Editing a nanobody against TsaE

An arginine on a target helix sits at the heart of this site, with a hydrophobic strand and a loop tryptophan nearby. The target is TsaE from Chrysiogenaceae, a tRNA threonylcarbamoyladenosine biosynthesis protein. All structures and binding effects here are computed, and none is measured.

Target: MTTEIKVTTSSEDDTFSLGETIASRIPGPIIIGLKGQLGAGKTTLVKGIARGLGIDPDTVTSPTYSIAQHYEASPHSLCHCDLYRLHSEDDFYHSGIDEMLEDAIAVVEWPEMLPAAITTSSAYGEITLSAISEHERLVSLRLPFWAEGQELPAGE

Starting nanobody: QVKLEESGGGLVQAGGSLRLSCAASGSLSRFTDMGWFRQAPGKEREFVADILWHVDFDYYADSVKGRFTIYRDNYKNTVYLQMNSLKPEDTAVYYCNAPLRGTQEQYWGQGTQVTVSS

The two are predicted to dock like this:
């Protein structure tokens, strides 16, 4: 059971810091679908997530053409994927992305292309960013590690 | 070395209040956030509350929402959990937890016992 949390950020720096905080609470491998229009702050949020995992945020770039990018960290690496260029669920399995997402903290843009087996998993979360104004964003969080009654691992 | 020290636990009657403290050995700015977890006898550890630094936001488990309040004192490098309207179901060992910024390292306190009698 995943509770929706809504947070308003007032600047790019706040969106970055939210990403950093979210990452600090991820207990282990998870797939996080990331939705939002172009310019809504998705890249800023991912850079914050990378920082929270101990990855230099300046190395984070768009995975649109590469489909997936891997950033090494310990104990869990970041996989940043953009499924925009996929055409079907079969493309997902044939691309090898399913194996890349195993045992990683994965942030997946265009999560609509993810198989239902993933999006119904207990290790799936979703973040949606919406512009409220020039500098304000509404961030909707459905994260399993912030749900009532969910077992959280002792720290690792 | 970073240390987290919980205090404020004890025995209280149902309907009563307690305030837990988690004192950090250094500045709170070394962490991205701080949270409280609890473990009741025979149960798995569960989330209670978390306070985030940069987006004026506190998050609570549904079972404690409206009764518990998390807040911080940067001068004392301490995060508090004010627990009101306590129920026997709140009986547990309470742990504070803080992730170190820029790493995947997390720090846990030793725990403090809260016992709520009917």
């Amino acid at each position: 059971m995943t509770t929706e949390i809504k947070v308003t950020t007032s600047s790019e720096d706040d969106t970055f810091s939210l990403g950093e905080t979210i990452a600090s609470r991820i207990p282990g491998p998870i797939i996080i679908g990331l939705k939002g229009q172009l310019g809504a702050g998705k890249t800023t949020l991912v850079k914050g997530i990378a920082r929270g995992l101990g990855i230099d945020p300046d190395t984070v770039t768009s995975p649109t053409y590469s489909i997936a990018q891997h950033y090494e960290a310990s104990p869990h690496s970041l996989c940043h994927c953009d499924l925009y260029r996929l055409h079907s669920e079969d493309d997902f399995y044939h691309s090898g992305i399913d194996e890349m997402l195993e045992d990683a903290i994965a942030v997946v843009e265009w999560p609509e292309m993810l198989p239902a087996a993933i999006t119904t998993s207990s290790a799936y979360g979703e973040i949606t960013l919406s512009a409220i104004s020039e500098h304000e964003r509404l961030v909707s969080l459905r994260l399993p590690f912030w749900a009532e009654g969910q077992e959280l691992p002792a720290g690792e | 070395q970073v240390k987290l020290e919980e205090s404020g636990g004890g025995l209280v009657q149902a309907g009563g209040s307690l305030r837990l403290s988690c004192a950090a050995s250094g500045s709170l700015s070394r962490f991205t956030d701080m949270g409280w977890f609890r473990q009741a006898p025979g149960k798995e550890r569960e989330f209670v509350a978390d306070i985030l630094w940069h987006v004026d936001f506190d998050y609570y488990a549904d079972s404690v929402k409206g009764r518990f309040t998390i807040y911080r004192d940067n001068y004392k490098n301490t995060v508090y959990l004010q627990m009101n309207s306590l129920k026997p179901e709140d009986t547990a060992v309470y742990y504070c937890n803080a992730p170190l910024r820029g790493t995947q390292e997390q720090y846990w306190g030793q725990g403090t016992q809260v016992t709520v009698s009917s």

Numbering is sequential along each chain, not an antibody scheme. That arginine is Arg25. Edited residues always belong to the binder, and each round is compared with the running best, initially the starting nanobody.

1. Thr32Tyr + Thr103Ser. In CDR1, Thr32 rests against target Glu20 and hydrogen-bonds to Ser24; Thr103 in CDR3 only grazes the target. The calculation strongly disfavors the pair. No reliable binding arrangement emerges, perhaps because tyrosine is too large beside the helix.

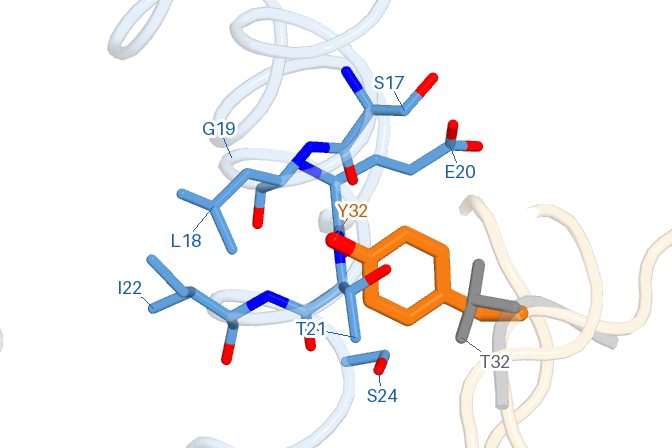
Thr32Tyr overlaid on the earlier pose near target Glu20 and Ser24, with the old side chain gray, the new orange and the target blue. Dashes in these pictures mark polar contacts in a single prediction; only those that persist from model to model count as bonds in the text.

2. Asn97Tyr + Gly102Gln. Both are in CDR3, where Asn97 hydrogen-bonds to target Arg25 and Gly102 skims Glu20, Arg51 and Gly54. Binding is predicted to weaken greatly. The complex becomes uncertain, and either larger side chain could be crowding the loop.

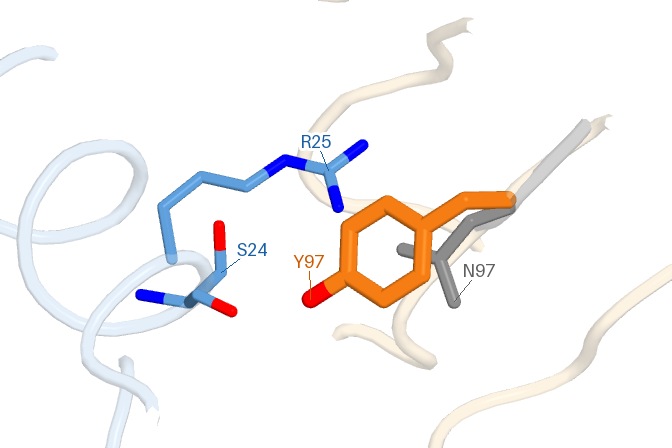
Asn97Tyr overlaid on the earlier pose, with target Ser24 and Arg25.

3. Phe57Tyr. This CDR2 ring lies on Ile5 and Val7 of the target strand. The edit is expected to reduce affinity sharply. There is no trustworthy pose to inspect, but the added hydroxyl may fit poorly against a hydrophobic patch.

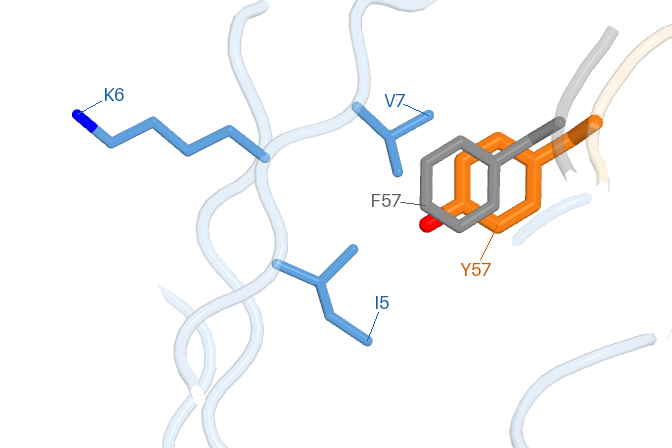
Phe57Tyr overlaid on the earlier pose, with target Ile5, Lys6 and Val7.

4. Asp50Lys + Gln104Asn. Asp50 in CDR2 forms a salt bridge with target Arg25. Gln104 in CDR3 hydrogen-bonds to the target backbone at Leu53, Ser74 and His76. This variant is heavily disfavored by the calculation, and its placement is unresolved. Lysine would plausibly repel the arginine, while the shorter asparagine might not reach the backbone.

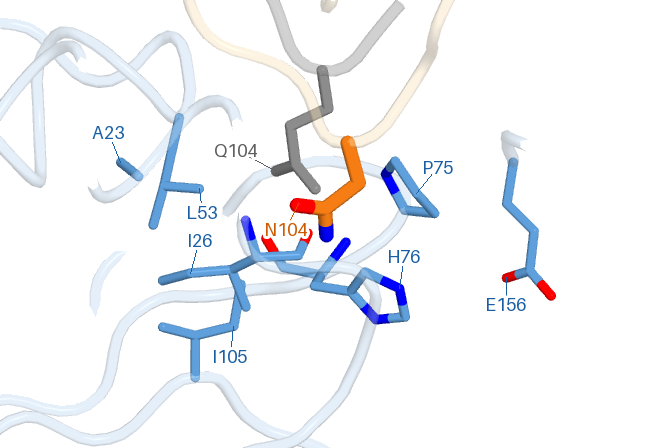
Gln104Asn overlaid on the earlier pose, near target Leu53, Pro75 and His76.

5. Trp53Met. This CDR2 tryptophan has no lasting contact with the target. The edit is predicted to strengthen binding greatly and becomes the running best. Methionine makes no stable contact either. Binder Val55 gains contact with target Ser17, while His54 loses its packing there and Asp33 its hydrogen bond to target Ser24. These changes do not explain the gain.

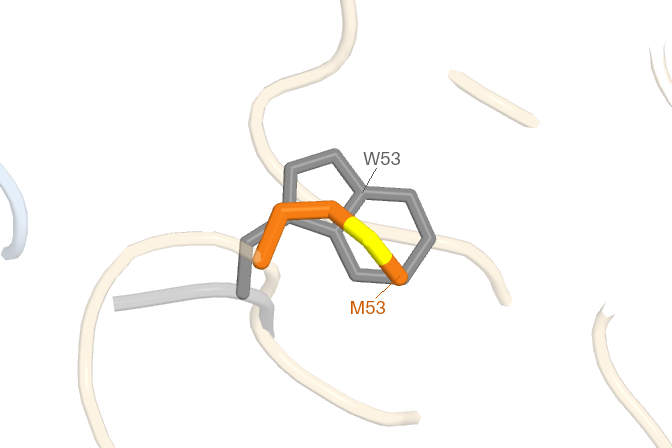
Trp53Met, with no target residue close enough to draw.

6. Thr32His + Phe57Val. Thr32 now nestles among target Glu20, Thr21 and Ser24, and Phe57 still covers target Ile5 and Val7. Expect a large reduction in affinity from this pair. The model finds no dependable pose; histidine may crowd the helix, or valine may cover too little of the strand.

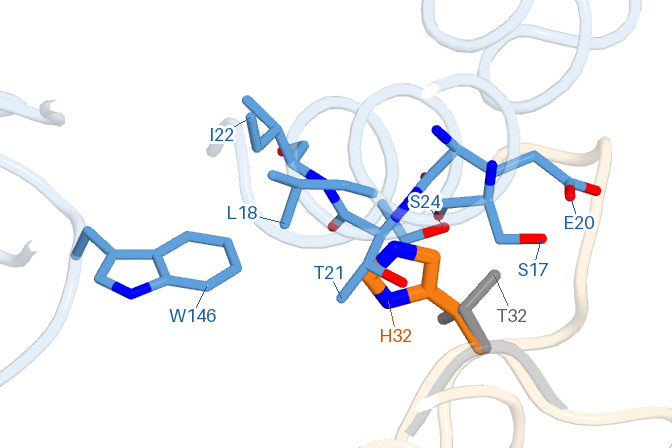
Thr32His overlaid on the earlier pose, near target Glu20, Thr21 and Ser24.

7. Thr32Tyr + Tyr59Trp. Thr32 holds its Ser24 hydrogen bond to the target, and Tyr59 in CDR2 touches target Ile5, Trp146 and Ala147. Predicted binding is much weaker, with no settled arrangement. Every ring tried at position 32 has accompanied a large drop, which suggests limited room, though none was tested alone.

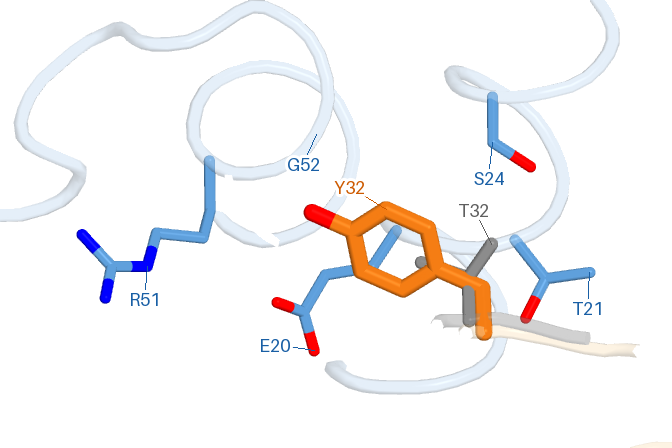
Thr32Tyr beside target Glu20, Thr21 and Ser24.

8. Phe57Glu. The edit replaces the ring over target Ile5 and Val7 with an acid. It is strongly disfavored by the calculation, and the pose is again unreliable. Together with round 3, this suggests the patch tolerates polar groups poorly.

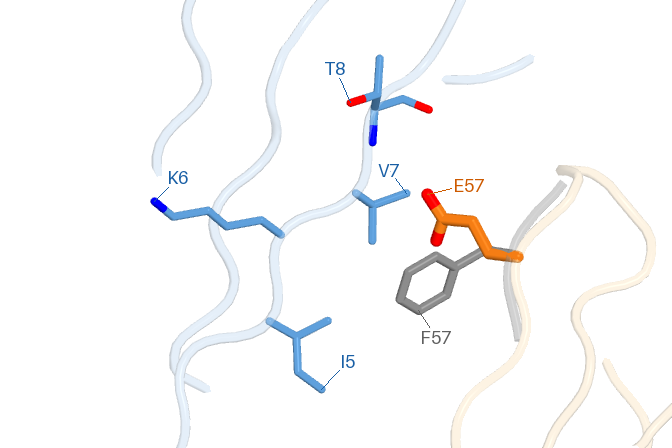
Phe57Glu overlaid on the earlier pose, with target Ile5 through Thr8.

9. Val55Ala + Tyr59Phe. Val55 in CDR2 meets the target helix at Asp14, Ser17 and Leu18, while Tyr59 spans target Ile5 and Trp146. The pair is expected to reduce affinity. The binder shifts: Ala55 merely brushes target Ser17, and Phe59 adds contacts with target Val7 and Leu18. Binder Gln104 also loses its bond to target Leu53. Lost bulk at position 55 may loosen the fit.

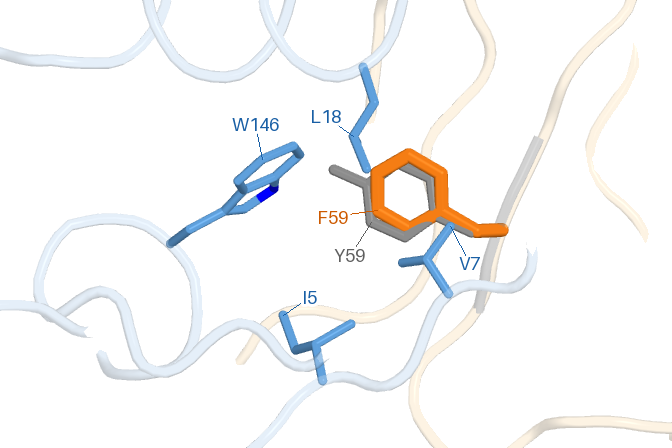
Tyr59Phe with the old binder overlaid on the new pose, near target Ile5, Val7, Leu18 and Trp146.

10. Val55Asp + Phe57Val. These residues cover target Leu18 and the neighboring Ile5 and Val7, respectively. Binding is predicted to weaken markedly. No credible pose results, possibly because aspartate brings negative charge near target Asp14 while valine removes hydrophobic surface.

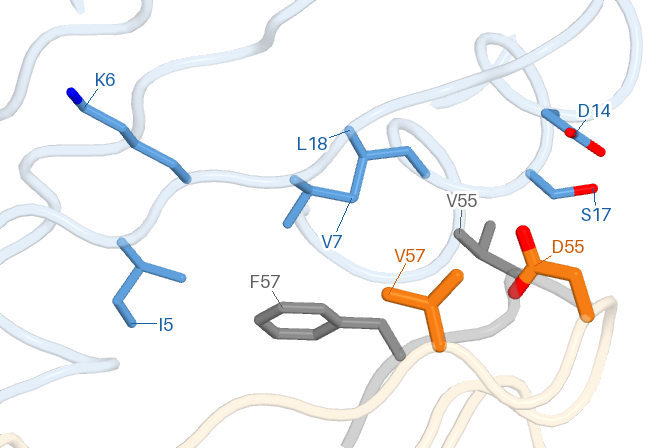
Val55Asp + Phe57Val near target Ile5, Val7, Asp14 and Leu18.

11. Leu52Phe + Val55Ile. Leu52 in CDR2 touches target Thr21, and Val55 touches target Asp14, Ser17 and Leu18. The calculation favors this pair, making it the running best. Phe52 reaches target Trp146 as well as Thr21, while Ile55 keeps Ser17 and Leu18. Fuller hydrophobic packing probably helps, but the credit cannot be divided.

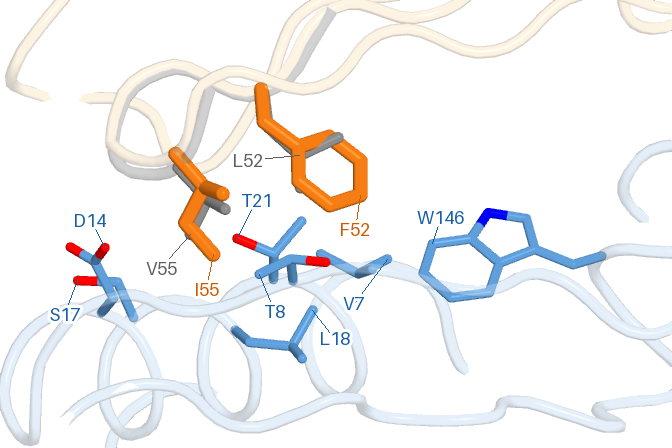
Leu52Phe + Val55Ile near target Ser17, Leu18, Thr21 and Trp146.

12. Asp33Pro + Asp50Glu. Both aspartates form salt bridges with target Arg25, and Asp33 in CDR1 also touches target Thr21. Expected affinity falls steeply, leaving the pose in doubt. Proline could distort CDR1, or glutamate could be too long despite keeping the charge.

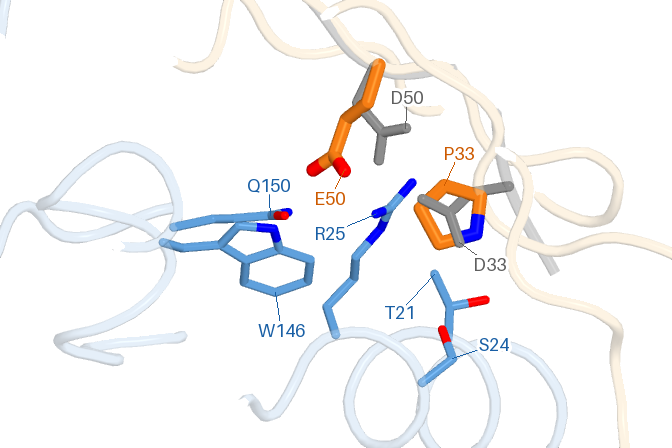
Asp33Pro + Asp50Glu overlaid on the earlier pose, near target Thr21, Arg25 and Trp146.

13. Phe52Leu + Gln104Leu. Phe52 bridges target Thr21 and Trp146, and Gln104 bonds to the target backbone. The variant is predicted to weaken binding. Binder Leu52 no longer reaches the tryptophan. Leu104 still sits against target Leu53 and Pro75 but cannot form the side-chain hydrogen bonds. Either loss could account for the decline.

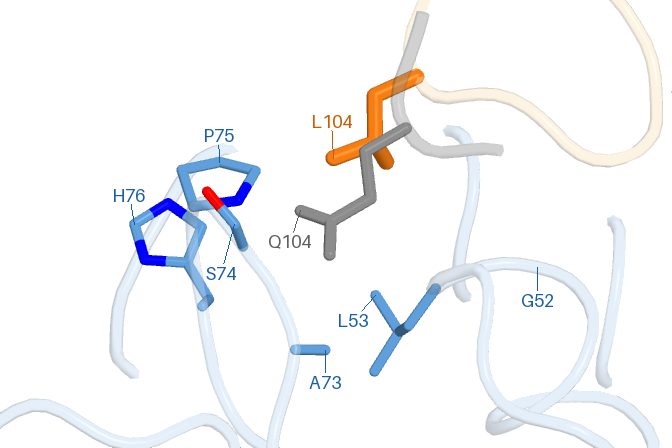
Gln104Leu beside target Leu53, Ser74, Pro75 and His76.

14. Tyr59Ile + Gln106His. Tyr59 now rests only on target Ile5, and Gln106 in CDR3 lightly touches target Ser24 and Arg25. These edits are expected to enhance affinity, and both enter the running best. Ile59 contacts target Ile5 and Trp146, while His106 hydrogen-bonds to the target's Ser24 backbone and meets Pro153. In the framework, Phe47 gains target Trp146 and Ser63 bonds to target Glu148. Closer packing around the tryptophan may contribute.

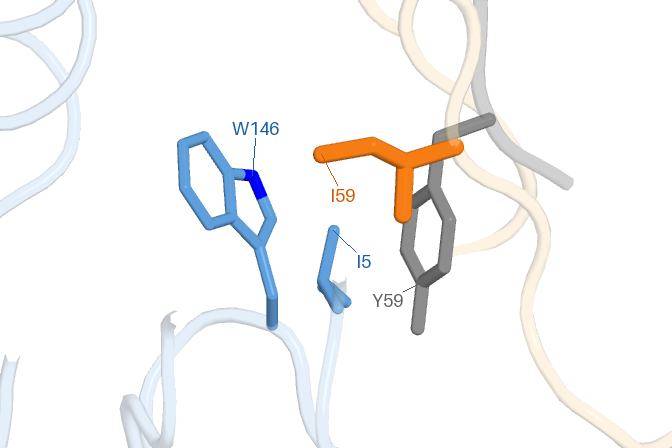
Tyr59Ile with target Ile5 and Trp146.

15. Asp33Gly + His106Met. Asp33 touches target Thr21 and pairs with Arg25; His106 engages target Ser24 and Pro153. Predicted binding is essentially unchanged, and the running best stays. Both new residues make only glancing contact, while binder Asp62 gains a hydrogen bond to target Thr3. The lost interactions seem dispensable or compensated, perhaps because Asp50 still balances the arginine.

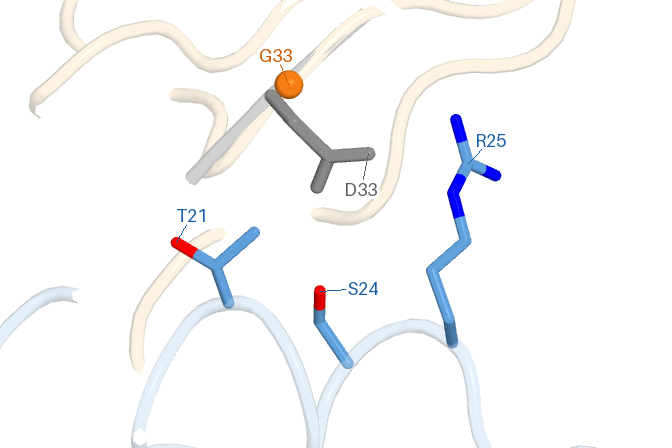
Asp33Gly near target Thr21, Ser24 and Arg25.

16. Asp50Leu + Asn97Leu. Asp50 pairs with target Arg25 and hydrogen-bonds to Trp146, and Asn97 hydrogen-bonds to the same arginine. The calculation comes out strongly against the pair. Leu50 still lies against both target residues, but Leu97 hardly reaches Arg25. Enclosing a charge while removing its polar partners is probably costly.

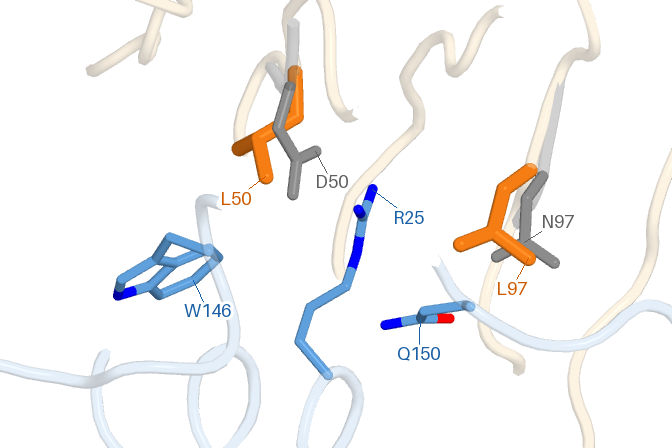
Asp50Leu + Asn97Leu near target Arg25, Trp146 and Gln150.

17. His54Tyr + Arg101Asn. His54 in CDR2 grazes target Asp14 and Ser17, and Arg101 in CDR3 forms a salt bridge with target Glu20. The edits are predicted to weaken binding severely. Tyr54 stays peripheral, and Asn101 makes just a hydrogen bond to Glu20. The pose shifts, costing binder Gln104 its bond to target Leu53. Losing the charge pair is a plausible cause, though it is not isolated.

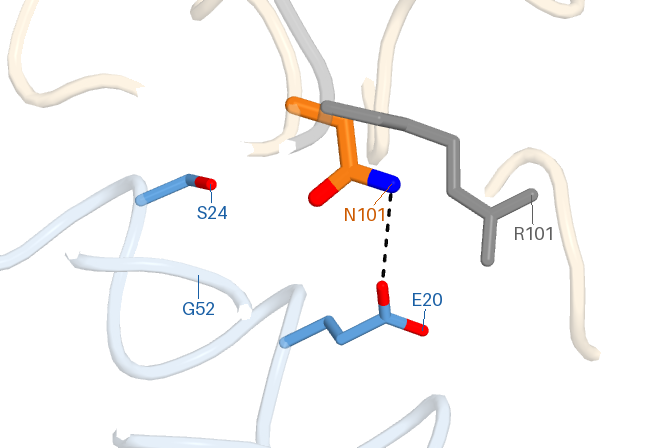
Arg101Asn near target Glu20, Ser24 and Gly52.

The overall best comes from round 14 and carries Leu52Phe + Trp53Met + Val55Ile + Tyr59Ile + Gln106His. Its modelled interface is confident, and it is predicted to bind much more strongly than the start.

Final nanobody: QVKLEESGGGLVQAGGSLRLSCAASGSLSRFTDMGWFRQAPGKEREFVADIFMHIDFDIYADSVKGRFTIYRDNYKNTVYLQMNSLKPEDTAVYYCNAPLRGTQEHYWGQGTQVTVSS

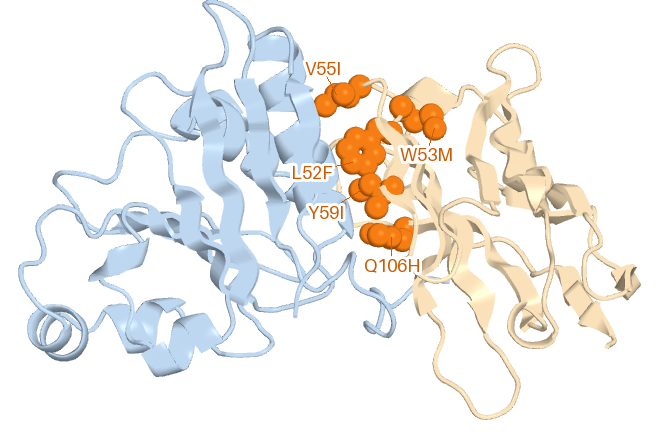
The final complex, with the target pale blue, the binder pale orange and the changed side chains as orange spheres.

The predictions favor a binder that gives target Arg25 short polar partners, Asp50 and Asn97, and covers target Ile5, Val7, Leu18 and Trp146 with hydrophobic side chains: Phe52, Ile55, Phe57 and Ile59. They also favor keeping a compact Thr32 against the helix, a positive Arg101 opposite target Glu20, and Gln104 reaching the target backbone. Methionine is preferred to tryptophan at binder position 53 for reasons the contacts leave open, while positions 33 and 106 appear more forgiving.

The clearest thing to avoid, by these predictions, is a polar replacement for Phe57. On the less direct evidence of paired edits, they also argue against rings at position 32, small or acidic residues at 55, and positive or hydrophobic replacements for the polar partners of target Arg25.